The starting design was a 70-residue minibinder that laid a β-sheet against a mostly helical surface of a bacterial CobQ/CobB/MinD/ParA nucleotide binding domain-containing protein. All structures here were modelled, and each verdict on binding was a prediction drawn from the modelled interface, not a measurement.

Target sequence: MNKDVLFYNDLGRQGKSTLAYNFYDFQRQKNIIGKYVTNDIVNISFPIKNLVGEKNIISITAGEEVSIDTDDFNIFDFGGYLDNRVVSVTKHVKYIVMPISYASNSELKITAKTIKGLIKYNPNIVVVFNKTKKTKINRGMEMLNLLFEAHDIDTKNIKIFVVNESEYMTRLSDLEQSIFDVANASKGDKAQLNKNVIPQLTNIYNYLTI

Starting binder: LDITLYELLSYTVTFFKNDDDDDDDNEDQYIIRAYLRDEDGKISLYAFVILVDKDDPDDVDVEVYLLSTN

The predicted pose of the binder on its target:
């Protein structure tokens, strides 16, 4: 069964890589080891190098072909324009995860436009409201649904999840750790994270493994 | 598309108040879903997304979306 997942958004600063490497670690803690494939070599952060290991990172530059090992579990962490490589990966993967850090309607407009371009290749789209204030979630969901209507997007296979804004998630790059490592290292941090962030991420990541 | 000449048939309003004082986006949001009849009698559903600055109520942005056509 294909278990490959694409984390994609044309818009930067949406928490895409943070969600992706925590999913990698989620699988690694189950002894499922695979490849982390990225087209954004400038933004390979210390948590990615530390958690994944350089031997398991595949960096793709412009014009470079990708050899995908179908026996491996692959996570694709892609940004930038919807080009032929993004389209090829989109057709291949089981799910496309599109995080949104909703601060204004501009992020939602770009995300809806991107979904319009991708859905014809793969309808299994997972939207994640990430780094979004609790008081704005309902507003963001209503506006996103409005944009889906305006673009005539068939939403029957689109799933929408929420991850609460959390200082723990913000600190991960400084700590060189996954969110699960942070929770495992401290009884107090585990208790705080189990209130929202860890159940929310676990729910998303379990969905991605179906 | 100049919808000022269209006939308003019905509408609903949804209001989202911005209660978060540390939010950089300091705007309240209204969504008005409205059925409008054009000059040819064709009925369409539009959404008007209205953003009102909480500190300056004259600072209003309006976005118009065509949702469906009858």
């Amino acid at each position: 069964m294909n278990k490959d997942v694409l984390f994609y958004n044309d818009l930067g600063r949406q928490g895409k890589s943070t969600l992706a490497y925590n999913f990698y670690d989620f699988q690694r803690q189950k002894n499922i080891i695979g490849k982390y494939v990225t087209n954004d070599i400038v933004n390979i952060s210390f948590p990615i190098k530390n958690l994944v290991g350089e031997k398991n990172i595949i960096s793709i530059t412009a014009g470079e072909e990708v050899s995908i090992d179908t026996d491996d579990f692959n996570i694709f962490d892609f940004g930038g324009y919807l080009d032929n490589r993004v389209v090829s990966v989109t057709k291949h993967v089981k799910y496309i995860v599109m995080p949104i850090s909703y601060a204004s309607n501009s992020e939602l407009k770009i995300t809806a436009k991107t979904i319009k371009g991708l859905i014809k290749y793969n309808p299994n789209i997972v939207v994640v409201f990430n780094k979004t204030k609790k008081t704005k979630i309902n507003r963001g969901m209503e506006m996103l649904n409005l944009l889906f209507e305006a673009h005539d997007i068939d939403t029957k296979n689109i799933k929408i999840f929420v991850v609460n804004e959390s200082e723990y998630m913000t600190r991960l790059s400084d700590l060189e750790q996954s969110i699960f490592d942070v929770a495992n290292a401290s009884k107090g941090d585990k208790a705080q994270l189990n209130k929202n962030v860890i159940p929310q991420l676990t729910n998303i990541y379990n969905y991605l493994t179906i | 598309l100049d919808i000022t000449l269209y006939e308003l048939l019905s509408y609903t309003v949804t209001f989202f108040k911005n209660d978060d004082d540390d939010d950089d986006d300091n705007e309240d949001q209204y969504i008005i879903r409205a059925y409008l009849r054009d000059e040819d009698g064709k009925i369409s559903l539009y959404a008007f997304v209205i953003l009102v600055d909480k500190d300056d109520p004259d600072d209003v942005d309006v976005e118009v979306y065509l949702l469906s056509t009858n």

The binder's Ile31, Ala47, Val49, Tyr65 and Leu67 covered a hydrophobic patch formed by the target's Met143, Leu146, Leu147 and Ala150. Nearby, its Phe16 and Gln29 lay against target Arg139. Salt bridges ringed this centre: an aspartate-rich binder loop met Lys133 and Lys136, binder Arg33 met Glu142 and Glu149, and binder Glu63 met Lys109. Each design was compared with the parent sequence, the best found up to that point.

## Design 1: Phe16Leu and Gln29Ser

With Phe16Leu and Gln29Ser, binding was predicted to be far poorer. In the first two strands, Phe16 had rested on target Arg139 and Glu142, while Gln29 had touched Arg139 and hydrogen-bonded to Asn105. The variant could not be placed reliably. Both smaller side chains may have left Arg139 less covered, but their effects could not be separated.

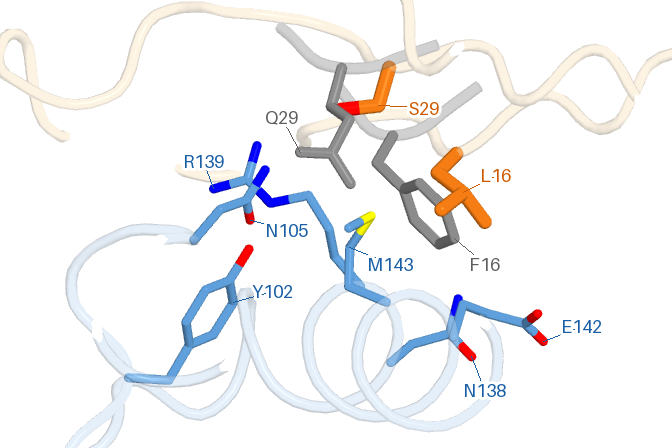
Phe16Leu and Gln29Ser near target Asn105, Arg139 and Glu142, with old side chains gray, new ones orange and target residues blue. Only one of the repeated predictions is pictured each time, with dashes for its possible hydrogen bonds; a bond that most other predictions lack is treated as absent in the text.

## Design 2: Val49Ser and Tyr65Asn

After Val49Ser and Tyr65Asn, the binder was expected to hold on far more loosely than the parent. Val49, in the third strand, had contacted target Met143; Tyr65, in the fourth, had spanned Met143, Leu146, Leu147 and Ala150. No dependable binding mode emerged, plausibly because small polar groups make poor cover for a greasy surface.

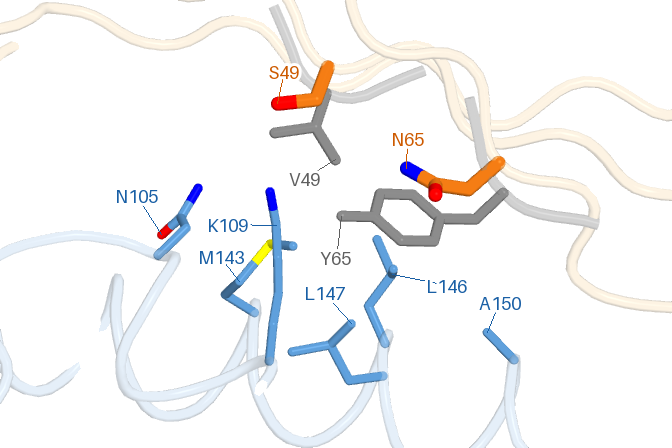
Val49Ser and Tyr65Asn laid onto the parent's pose, near target Met143, Leu146, Leu147 and Ala150.

## Design 3: Gln29Met

The predicted affinity of the Gln29Met variant came out ahead. Methionine gave up the hydrogen bond to target Asn105, stayed against Arg139 and added contact with Met143. Extending the nonpolar centre with a flexible side chain was apparently worth more than the polar bond. This became the parent sequence.

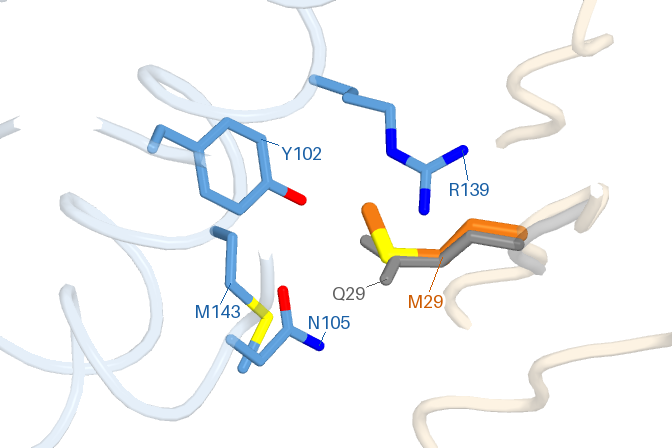
Gln29Met among target Tyr102, Asn105, Arg139 and Met143.

## Design 4: Tyr65Glu

According to the model, Tyr65Glu likely diminished binding greatly. The ring that had covered the target's hydrophobic patch was gone, and the binder's placement became uncertain. This single mutation showed the position's importance; a carboxylate is probably costly to bury against leucine and methionine.

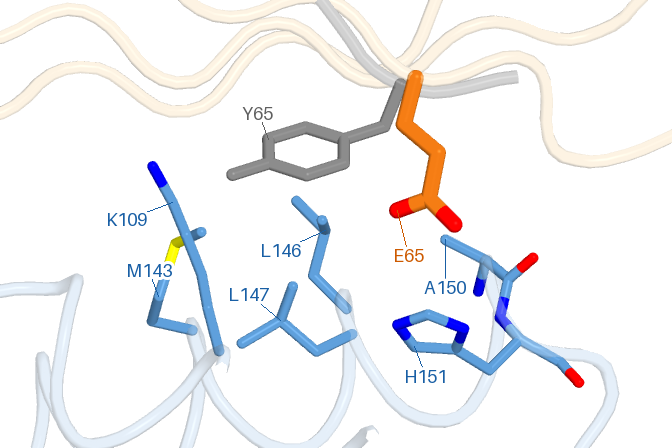
Tyr65Glu laid onto the parent's pose, near target Met143, Leu146, Leu147 and Ala150.

## Design 5: Asp20Lys and Arg33Met

Carrying Asp20Lys and Arg33Met, the design was probably a weaker binder than the parent. Asp20, in the loop, had paired with target Lys133, and Arg33, in the second strand, with Glu149. Neither replacement kept a stable contact. Losing either salt bridge could have accounted for the decline.

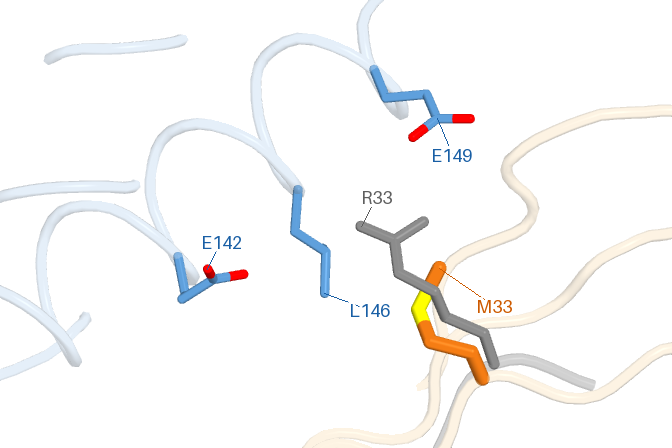
Arg33Met near target Glu142, Leu146 and Glu149.

## Design 6: Asp21Pro

For Asp21Pro, the prediction was essentially no change in binding. Neither residue engaged the target at this loop position. Binder Asp20 gained a hydrogen bond to target Thr135 and Asp23 settled against Lys133, without evident benefit. The parent was retained.

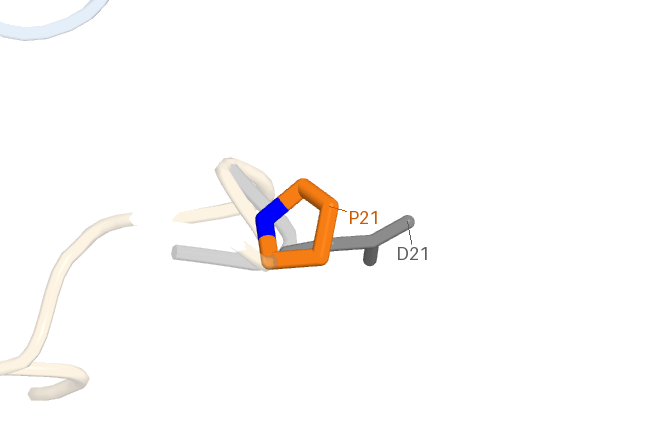
Asp21Pro, with no target residue close enough to draw.

## Design 7: Glu63Tyr and Tyr65Phe

With Glu63Tyr and Tyr65Phe, binding was likely to be much poorer. These fourth-strand mutations removed the charge that paired with target Lys109 and the hydroxyl of the ring covering the hydrophobic patch. The model found no convincing arrangement, so an aromatic ring at position 65 was not enough here, though either mutation might have been responsible.

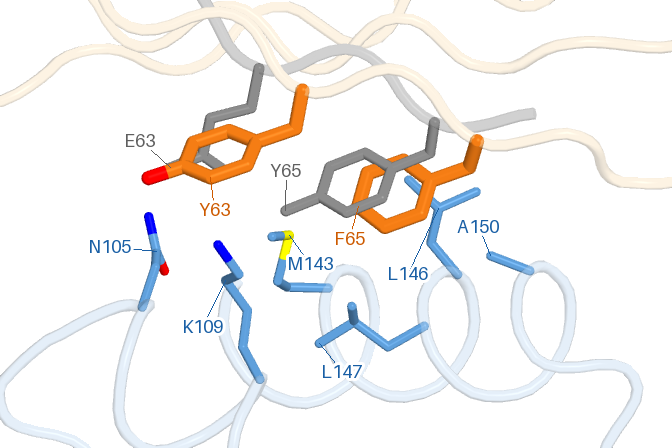
Glu63Tyr and Tyr65Phe near target Lys109, Met143 and Leu146.

## Design 8: Asp24Glu and Glu63Lys

After Asp24Glu and Glu63Lys, the modelled grip was looser than the parent's. Loop residue Asp24 had formed a salt bridge with target Lys133, and Glu63 with Lys109; both pairings disappeared. Lysine facing lysine may have been repulsive, but the longer acid in the loop could also have contributed.

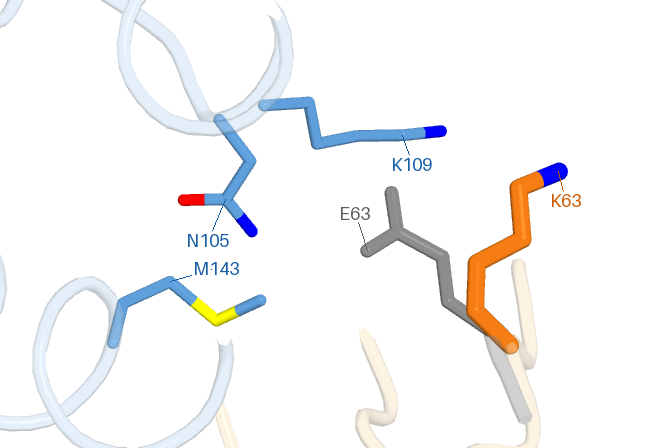
Glu63Lys near target Asn105, Lys109 and Met143.

## Design 9: Glu27Met and Tyr65Glu

The computed affinity of the Glu27Met and Tyr65Glu variant came out far behind. Glu27 had made a backbone hydrogen bond to target Arg139, and Tyr65 had covered the hydrophobic patch. No trustworthy pose remained. Tyr65Glu alone had done the same, so little could be learned about Met27.

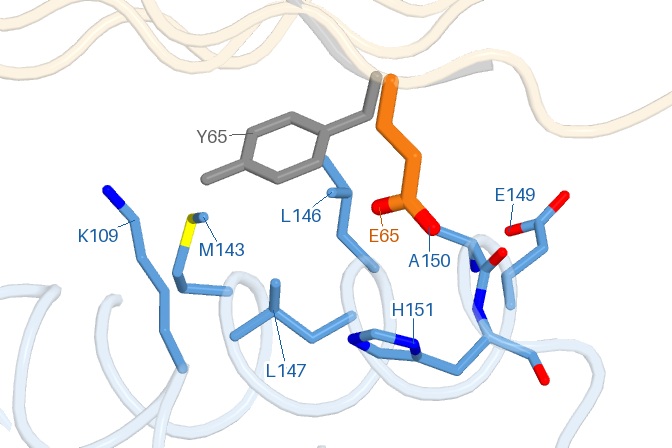
Tyr65Glu laid onto the parent's pose, near target Met143, Leu146, Leu147 and Ala150.

## Design 10: Tyr11Val and Ile32Leu

In the model, Tyr11Val and Ile32Leu likely had little effect on binding. Neither strand position made lasting target contact, before or after. Binder Asp20 lost its salt bridge to target Lys133, suggesting that this pairing alone was dispensable. The mutations were not kept.

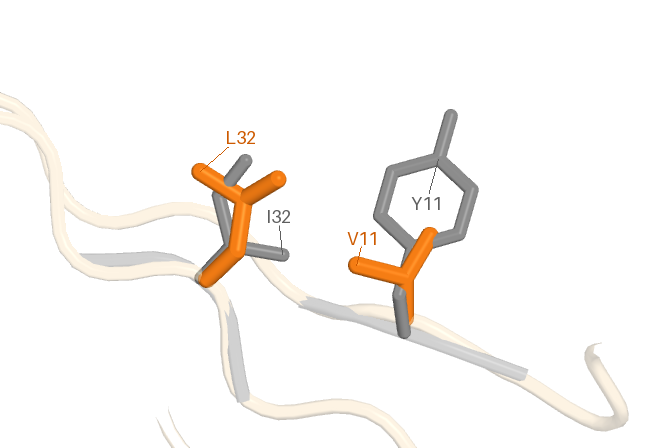
Tyr11Val and Ile32Leu, with no target residue close enough to draw.

## Design 11: Glu27Asn and Asp28His

Carrying Glu27Asn and Asp28His, the design was predicted to be a stronger binder. In the second strand, Asn27 preserved the backbone hydrogen bond to target Arg139, and His28 grazed that residue where Asp28 had made no lasting contact. Binder Asp23 also came to rest against Lys133 and Lys136. A better-seated loop might have explained the gain, which neither mutation could claim alone. Both were carried forward.

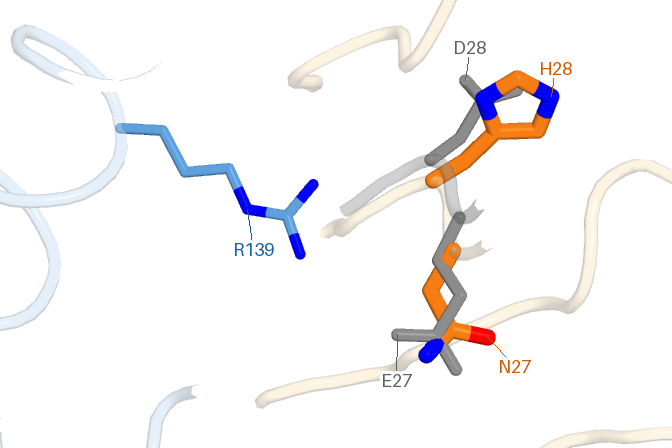
Glu27Asn and Asp28His beside target Arg139.

## Design 12: Ala47Gly

For Ala47Gly, the prediction was enhanced binding. Alanine, in the third strand, had pressed on target Leu146, which glycine only brushed. Elsewhere, binder Phe16 gained contact with Asn138, and Ile31 with Glu142. Removing the methyl group may have let the sheet settle closer to the helix. This became the parent sequence.

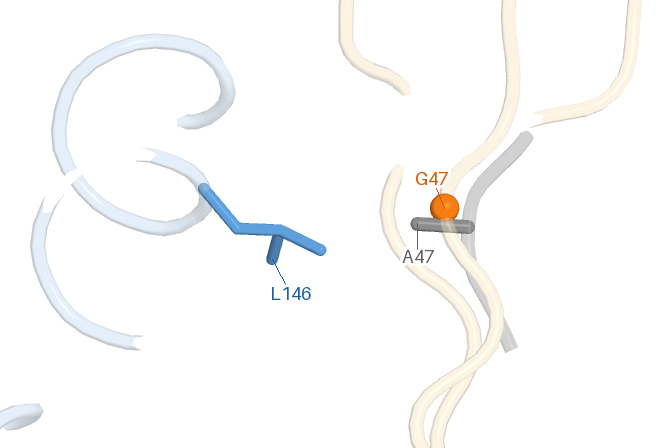
Ala47Gly opposite target Leu146.

## Design 13: Lys54Arg

With Lys54Arg, binding was expected to be comparable to the parent's. The mutation conserved the charge at a loop position where neither side chain engaged the target. It was not adopted.

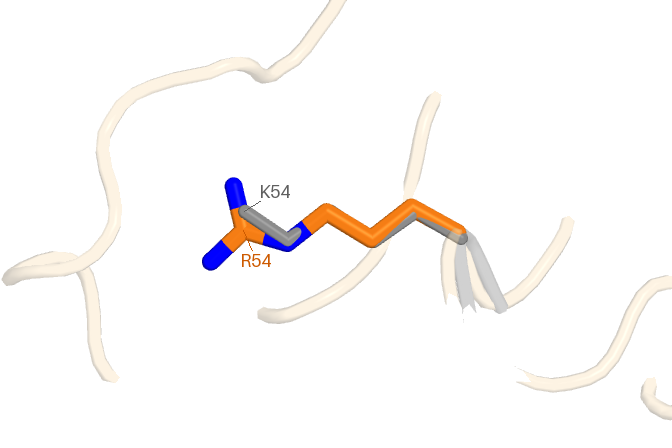
Lys54Arg, with no target residue close enough to draw.

## Design 14: Val64Ile and Leu66Phe

After Val64Ile and Leu66Phe, the modelled binder held on about as tightly as the parent. Position 64 stayed clear of the target, and position 66 still only skimmed Ala150. Strand side chains alternate in direction, so both probably faced away from the surface Tyr65 covered. The parent stood.

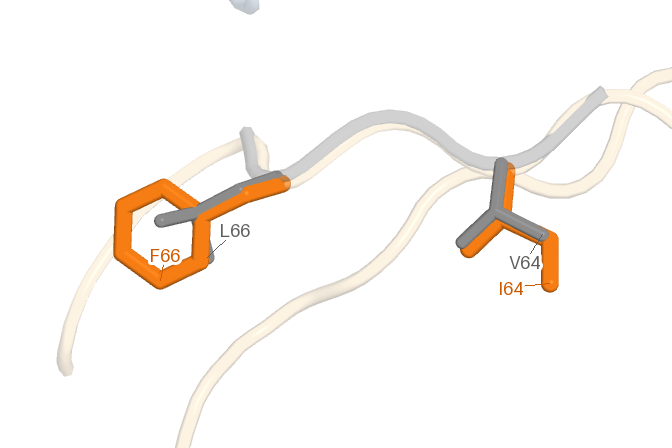
Val64Ile and Leu66Phe, with no target residue close enough to draw.

## Design 15: Ser44Gly

The predicted affinity of the Ser44Gly variant came out even. Neither residue made lasting target contact from this third-strand site, so the smaller one presumably relieved no crowding. It was set aside.

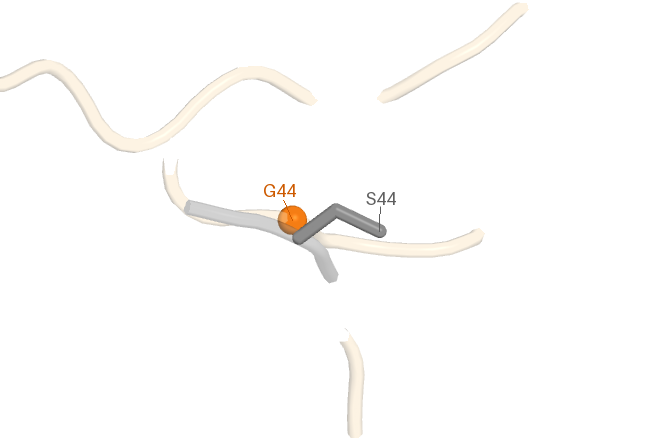
Ser44Gly, with no target residue close enough to draw.

## Design 16: Leu66Phe

By the model's account, Leu66Phe alone likely left binding unchanged. Like leucine, the ring made only glancing contact with target Ala150, in agreement with the earlier double mutant. The parent was again kept.

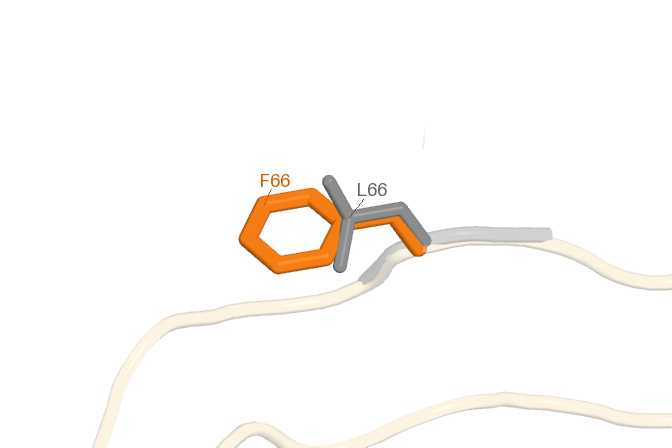
Leu66Phe, with no target residue close enough to draw.

## Design 17: Met29Trp

Carrying Met29Trp, the design was probably a far weaker binder. Tryptophan stayed on target Arg139 but exchanged Met143 for Asn105. In the binder loop, Asp20 lost its hold on Lys133, and Asp23 no longer lay against Lys136. The rigid, bulky ring seemed to fit poorly where methionine could bend, disturbing the neighbouring interface.

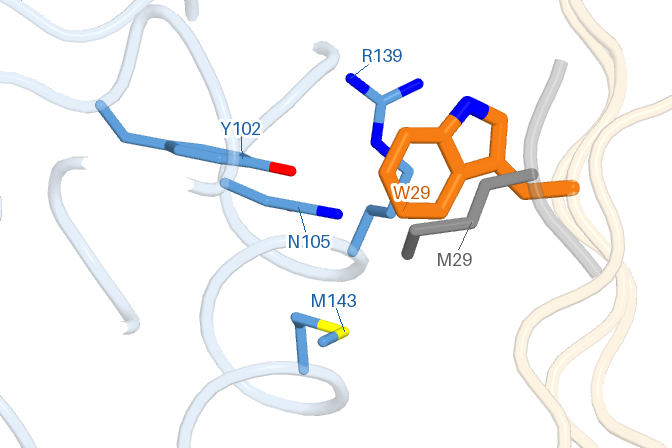
Met29Trp among target Tyr102, Asn105, Arg139 and Met143.

## The resulting binder

The best sequence was design 12, which combined Glu27Asn, Asp28His, Gln29Met and Ala47Gly. Its interface was modelled with confidence, and it was predicted to bind far better than the starting design.

Final binder: LDITLYELLSYTVTFFKNDDDDDDDNNHMYIIRAYLRDEDGKISLYGFVILVDKDDPDDVDVEVYLLSTN

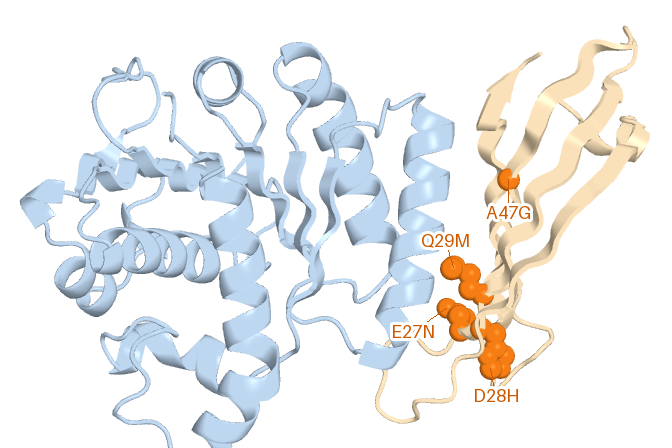
The whole final complex, with the target pale blue, the binder pale orange and side chains that differ from the start as orange spheres.

The predictions favored close nonpolar cover of the target's Met143, Leu146, Leu147 and Ala150, supplied by binder Tyr65 with Ile31, Val49 and Leu67. Glycine was preferred to alanine opposite Leu146, and flexible methionine at position 29 to glutamine or tryptophan. Target Arg139 was held by Phe16, Met29 and the backbone of Asn27, which arrived together with His28.

Around the rim, the predictions favored complementary charge, though the evidence came from paired mutations: loop aspartates toward target Lys133, Lys136 and Arg139, Glu63 toward Lys109, and Arg33 toward Glu142 and Glu149. They argued against acidic or small polar residues over the hydrophobic patch, a bulky ring at position 29, and reversed charges facing the target's lysines. Mutations confined to positions away from the interface offered no predicted gain.